The starting design was a 94-residue minibinder that laid its third and fourth helices across a largely helical face of a DUF732 domain-containing protein from Mycobacterium timonense.

Target sequence: MCGLTVAVVCAGNAHADQSSDNYVHKYGFLVCAMLDRDPVLTPQRFANIVGYIQRDGSLTEDEATTAVADSSSQWCPEHSLDVQKATSQR

Starting design: QSPELEEALAELSEKQIRKFIDITLKVIKENPEEYKKRGGKPSKAFMRELGKVMLEKFEEFAKKNPELEATEEDFMDFGKKFVKELEKEIKKLQ

Predicted structure:
Amino acid sequence: MCGLTVAVVCAGNAHADQSSDNYVHKYGFLVCAMLDRDPVLTPQRFANIVGYIQRDGSLTEDEATTAVADSSSQWCPEHSLDVQKATSQR
Amino acid sequence: QSPELEEALAELSEKQIRKFIDITLKVIKENPEEYKKRGGKPSKAFMRELGKVMLEKFEEFAKKNPELEATEEDFMDFGKKFVKELEKEIKKLQ
Repeated sequence: MCGLTVAVVCAGNAHADQSSDNYVHKYGFLVCAMLDRDPVLTPQRFANIVGYIQRDGSLTEDEATTAVADSSSQWCPEHSLDVQKATSQR
Repeated sequence: QSPELEEALAELSEKQIRKFIDITLKVIKENPEEYKKRGGKPSKAFMRELGKVMLEKFEEFAKKNPELEATEEDFMDFGKKFVKELEKEIKKLQ
């Protein structure tokens, strides 16, 4: 995976994590409100939410996907499984 | 027509945001040990519940004013205004 045994750089904080972390810290509870509207989180609904967050937070698709996942785990764990499933079905 | 509706949305926004701010500040002041633990912020559980109420109020407004065609982006703008105002108020407590 990573070339360095002393440090797991792949698990470290990249610049993209910083942008997602700021969005999640400030607005994750609002992302959860959007997820509350979805009794079933379809791949299309997930893509739509990611797209909103991309524009709203000036994030890349990967950063916005991370923001949804981190919002669910940090703010609304009841949605975490649905978000994990939607992320893996991309 | 659009200017009147835009003014009504802005006025509703200010009123509702002030109410949410006042409730949040009351919770902070009533729980100073929890406040210190979170660097001046309310608990995640409180904020999570507040987000649900905020969406409910926004949707009530959107249903009463369908011509606005309010979107989730409009909800996010409403919620972000609340966050910015709350951050200002929390700084005053420090």

The binder's Met47, Leu55, Phe75, Met76, Phe82 and Val83 covered a hydrophobic patch around the target's Phe29, Leu30 and Ala33, with salt bridges along the rim. All structures and binding effects described here were computed, not measured. Each mutant carried one swap and was compared with the incumbent, the best design up to that point.

F75P was predicted to weaken binding. In helix 4, the binder's Phe75 had rested against the target's Leu30 and Ala33, whereas proline made no lasting contact, and the binder's Glu72 also lost touch with the target's Met34. Removing the ring and inserting a residue that distorts helices could both have contributed.

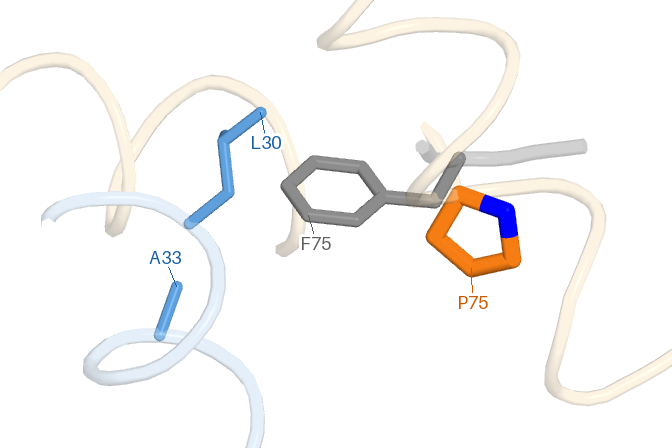
F75P beside the target's Leu30 and Ala33, with the old side chain in gray, the new one in orange and target residues in blue. In every panel, a dashed line is a polar contact in that particular model; the discussion ignores those that don't recur across predictions.

K41R left predicted binding essentially unchanged. Lys41, in a binder loop, had lain against the target's His25 and hydrogen-bonded to it, while arginine only grazed that residue. The bond apparently counted for little.

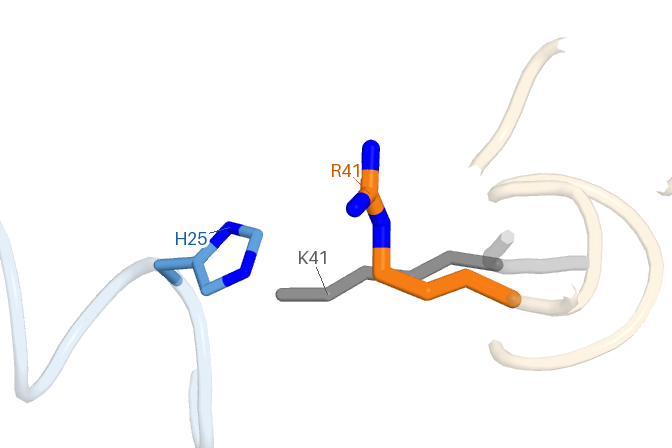
K41R near the target's His25.

G51W was predicted to weaken binding greatly. The binder's Gly51, in helix 3, had just brushed the target's Phe29 and Ala33. Tryptophan pressed against Phe29 and Leu30, but the binder's Leu55 lost its contact with Ala33. Glycine lets helices approach closely, and the bulky indole probably wedged them apart, a cost not offset by a new hydrogen bond from the binder's Lys44 to the backbone of the target's Gln74.

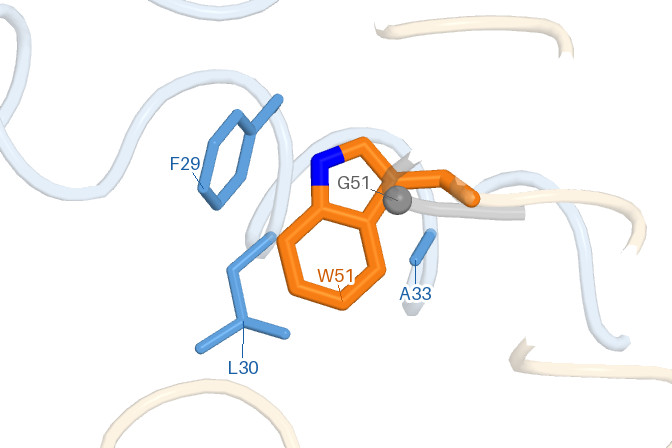
G51W among the target's Phe29, Leu30 and Ala33.

With E59M, the model showed no appreciable change in binding. The binder's Glu59 had formed a salt bridge from helix 3 to the target's Arg37, which methionine scarcely reached. This ion pair seemed dispensable, perhaps because water competes well for charges at the rim.

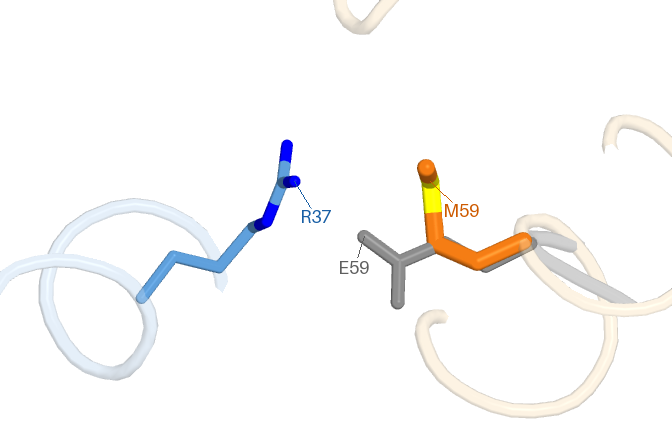
E59M next to the target's Arg37.

Weaker binding was predicted for G79L. Leucine turned the binder's glancing contact between helix 4 and the target's Leu30 into a full one, but its neighbours rearranged. The binder's Phe75 left Leu30 for the target's Arg37, its Leu55 left Ala33 for Asp36, and its Glu72 parted from Met34. The added bulk seemed to push established contacts off the hydrophobic patch.

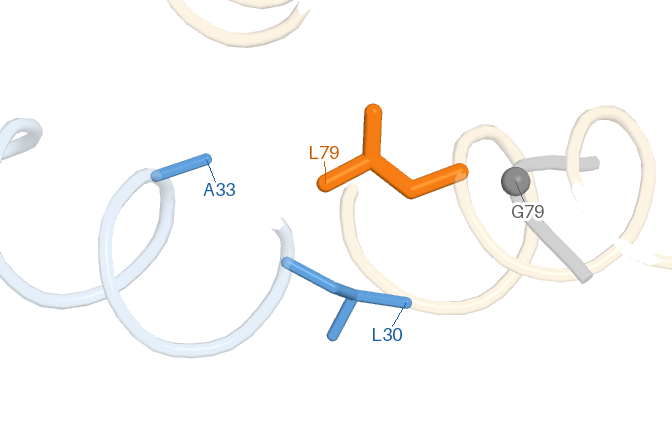
G79L beside the target's Leu30 and Ala33.

F75Y made little difference to predicted binding. Tyrosine met the target's Leu30 and Ala33 just as the binder's phenylalanine had. Together with the proline mutant, this suggested that an aromatic ring suited the site, with or without a hydroxyl.

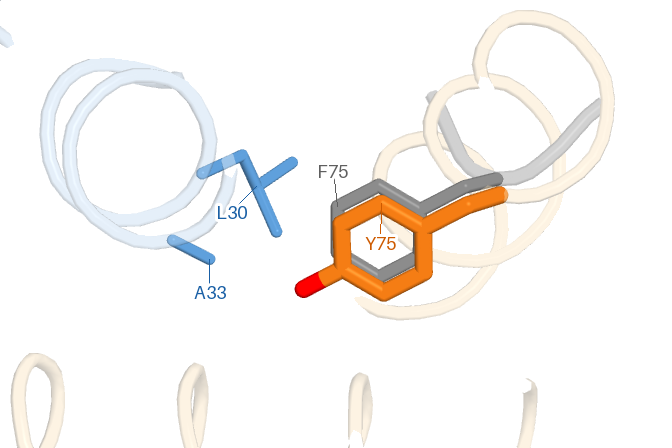
F75Y against the target's Leu30 and Ala33.

L55M was predicted to strengthen binding and became the incumbent. Methionine kept the contacts that the binder's leucine had made from helix 3 to the target's Ala33 and Arg37, and added Met34. The binder's Met54 also settled against the target's Leu30, and its Glu72 against Arg37. A longer, unbranched side chain presumably followed this surface more closely without crowding it.

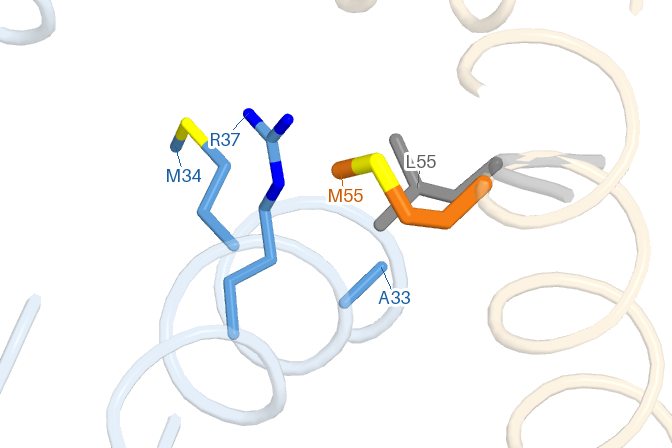
L55M with the target's Ala33, Met34 and Arg37.

E73N, made on that background, was also predicted to strengthen binding, so the new incumbent carried L55M/E73N. Asparagine in the binder's helix 4 leaned on the target's Tyr52, as glutamate had, and the differences lay elsewhere. The binder's Asp77 gained side-chain and backbone hydrogen bonds to Tyr52, and its Arg48 exchanged a contact with the target's Cys76 for a hydrogen bond to the backbone of Trp75. Meanwhile, the binder's Glu72 lost its pairing with the target's Arg37. The shorter, neutral side chain may have let helix 4 sit better against Tyr52.

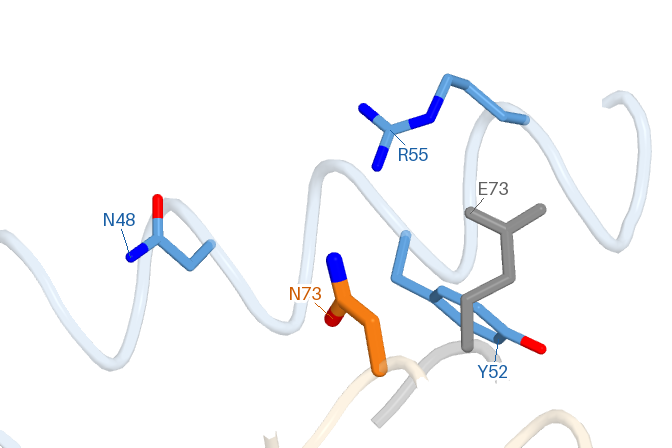
E73N near the target's Asn48, Tyr52 and Arg55.

K41E neither strengthened nor weakened predicted binding appreciably. In this incumbent, the binder's Lys41 only skimmed the target's His25, and glutamate restored a hydrogen bond to it. Since even a charge reversal had no clear effect, this loop position appeared to contribute little.

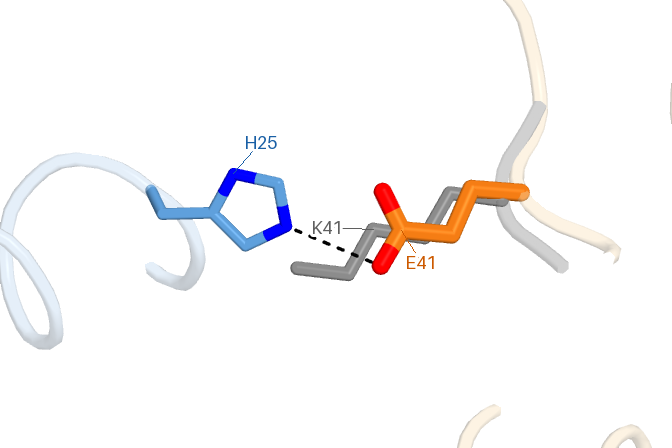
K41E near the target's His25.

M47H was predicted to weaken binding. Histidine in the binder's helix 3 still touched the target's Phe29 and Trp75, as methionine had, so the contacts alone did not explain the loss. A rigid, polar imidazole was probably a poorer match for these aromatic rings than a flexible, nonpolar chain.

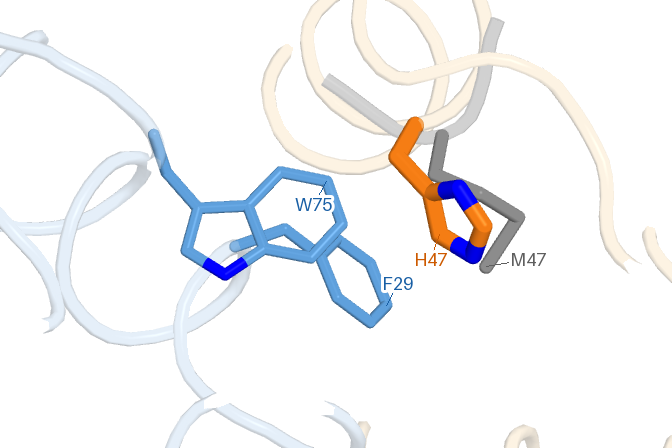
M47H by the target's Phe29 and Trp75.

F78I also weakened binding in the prediction, although neither residue at this helix 4 position held any contact with the target. The binder's Arg48 lost its hydrogen bond to the target's Trp75, its Asp77 lost the backbone bond to Tyr52, and its Glu87 lost a salt bridge to Lys26, while its Glu72 paired with Arg37 again. Phe78 may have supported the binder's own fold and thereby positioned the interface indirectly.

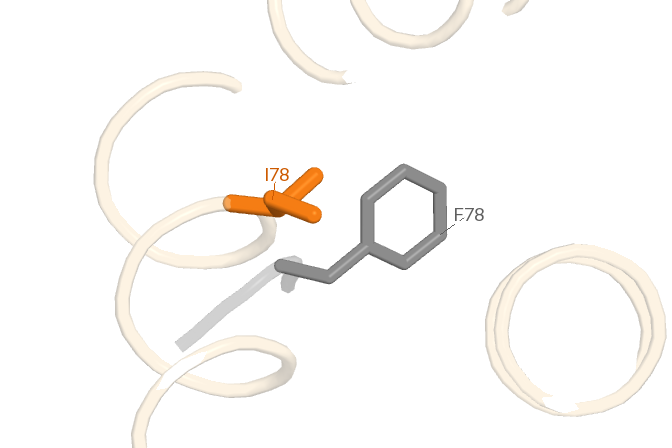
F78I, with no target residue close enough to be drawn.

For E6Q, predicted binding stayed about level. The position lay in the binder's helix 1, where neither glutamate nor glutamine engaged the target, so removing the charge had no obvious way to matter.

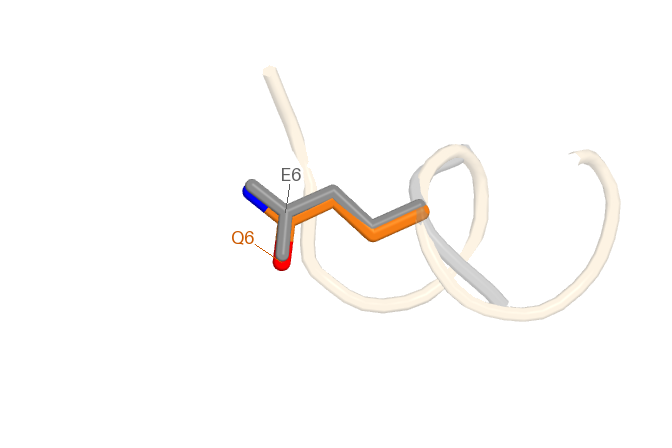
E6Q, with no target residue near enough to show.

E87P had no clear effect on predicted binding. Proline abolished the salt bridge between the binder's Glu87 and the target's Lys26, and the backbone bond from the binder's Asp77 to the target's Tyr52 also disappeared. The binder's Met54 and Arg48 gained contacts with the target's Phe29 and Trp75, respectively. Proline may have been tolerated because it fell late in helix 4, beyond the hydrophobic patch.

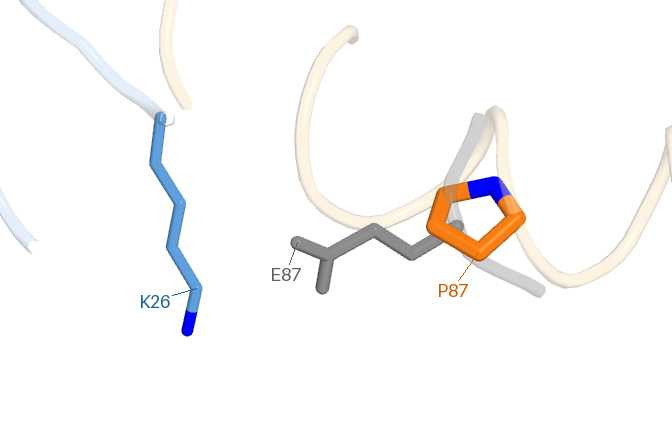
E87P near the target's Lys26.

M54Y was predicted to weaken binding sharply. Tyrosine in the binder's helix 3 kept methionine's contact with the target's Leu30, but the binder's Phe75 moved from Leu30 to the target's Arg37, and its Met55 lost Met34. A regained salt bridge from the binder's Glu72 to Arg37 did not compensate. As with G79L, a larger side chain near Leu30 seemed to displace its neighbours.

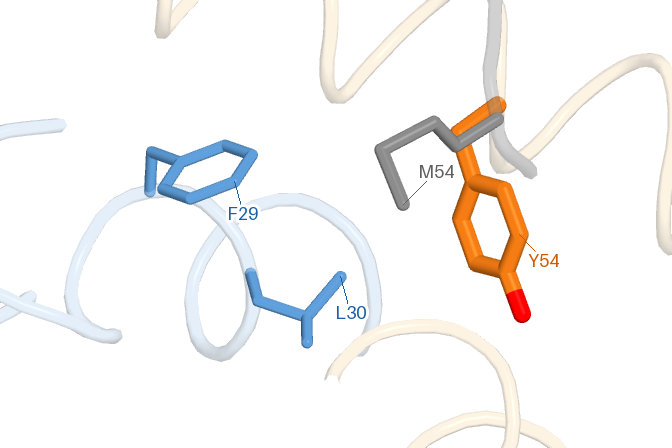
M54Y beside the target's Phe29 and Leu30.

R48L left binding about the same in the model. From helix 3, the binder's Arg48 had touched the target's Cys32, formed salt bridges with Asp36 and Glu78, and hydrogen-bonded to the backbone of Trp75. Leucine gave up the polar interactions but nestled against Phe29, Cys32 and Trp75. Nonpolar burial apparently made up for what was lost.

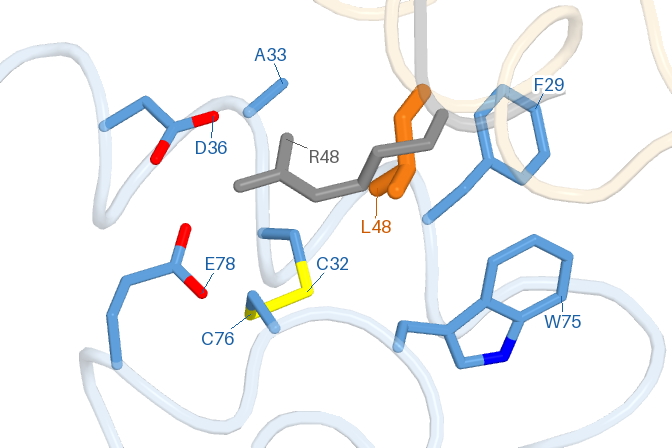
R48L amid the target's Phe29, Cys32, Ala33, Asp36, Trp75, Cys76 and Glu78.

The prediction for D77F was weaker binding. Both hydrogen bonds from the binder's Asp77, in helix 4, to the target's Tyr52 vanished, and phenylalanine found no lasting partner. The binder's Met76 also lost Tyr52, and its Arg48 lost the bond to the target's Trp75, although its Glu72 paired with Arg37 once more. This edge of the interface seemed to suit a small hydrogen-bonding group better than an aromatic ring.

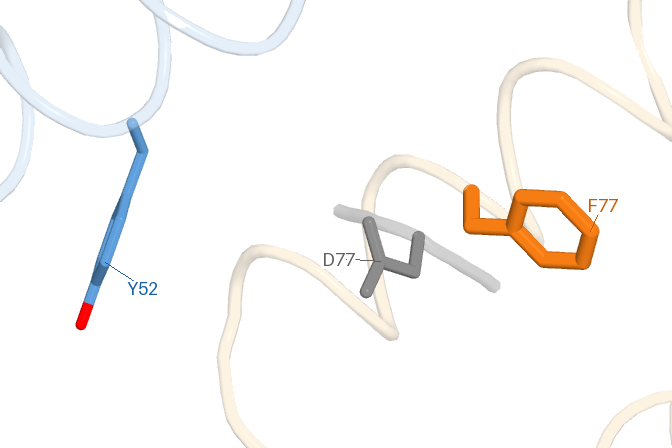
D77F next to the target's Tyr52.

E87Q did not noticeably shift predicted binding. Glutamine replaced the binder's salt bridge to the target's Lys26 with a marginal contact, which agreed with the proline mutant in suggesting that this ion pair was optional.

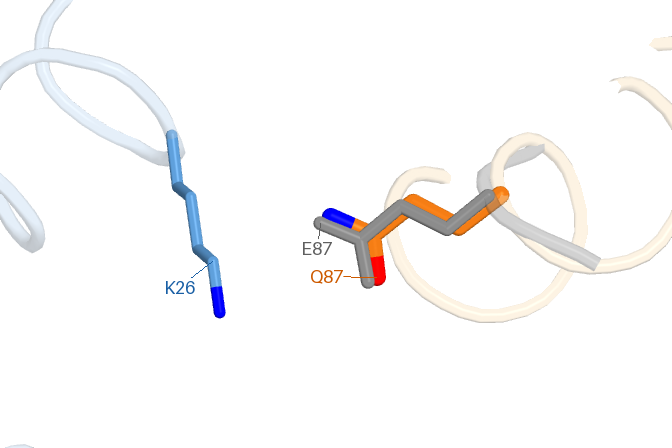
E87Q near the target's Lys26.

The best design overall was therefore L55M/E73N. It had a confidently modelled interface and was predicted to bind far more strongly than the starting design.

Final design: QSPELEEALAELSEKQIRKFIDITLKVIKENPEEYKKRGGKPSKAFMRELGKVMMEKFEEFAKKNPELEATENDFMDFGKKFVKELEKEIKKLQ

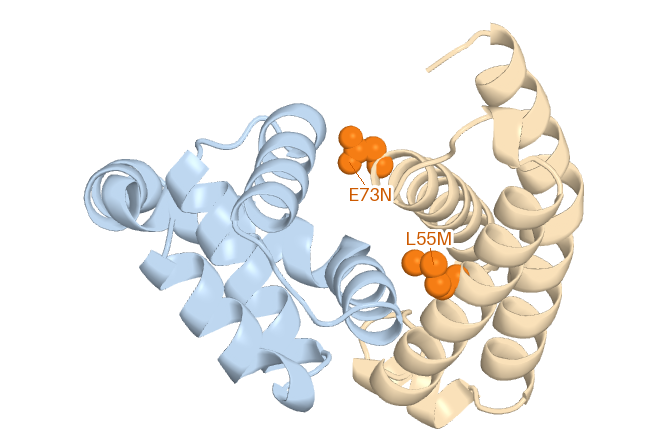
The final complex, with the target in pale blue, the binder in pale orange and the side chains that differ from the start as orange spheres.

The predictions favored close nonpolar coverage of the target's Phe29, Leu30, Ala33, Met34 and Trp75. On the binder, this meant flexible methionines at positions 47, 54 and 55, an aromatic ring at 75, and glycines at 51 and 79, where the chains came close. Met76, Phe82 and Val83 completed that surface, though they were never varied. Beside the target's Tyr52, the predictions favored a neutral asparagine at binder position 73 and a hydrogen-bonding aspartate at 77, and they supported keeping Phe78 despite its lack of target contact.

The binder's charged residues at 41, 48, 59 and 87 could each be replaced with little predicted effect. The swaps to avoid were added bulk at 51, 54 or 79, histidine at 47, proline at 75, phenylalanine at 77 and isoleucine at 78. A new contact improved predicted binding only when the existing fit over the hydrophobic patch survived.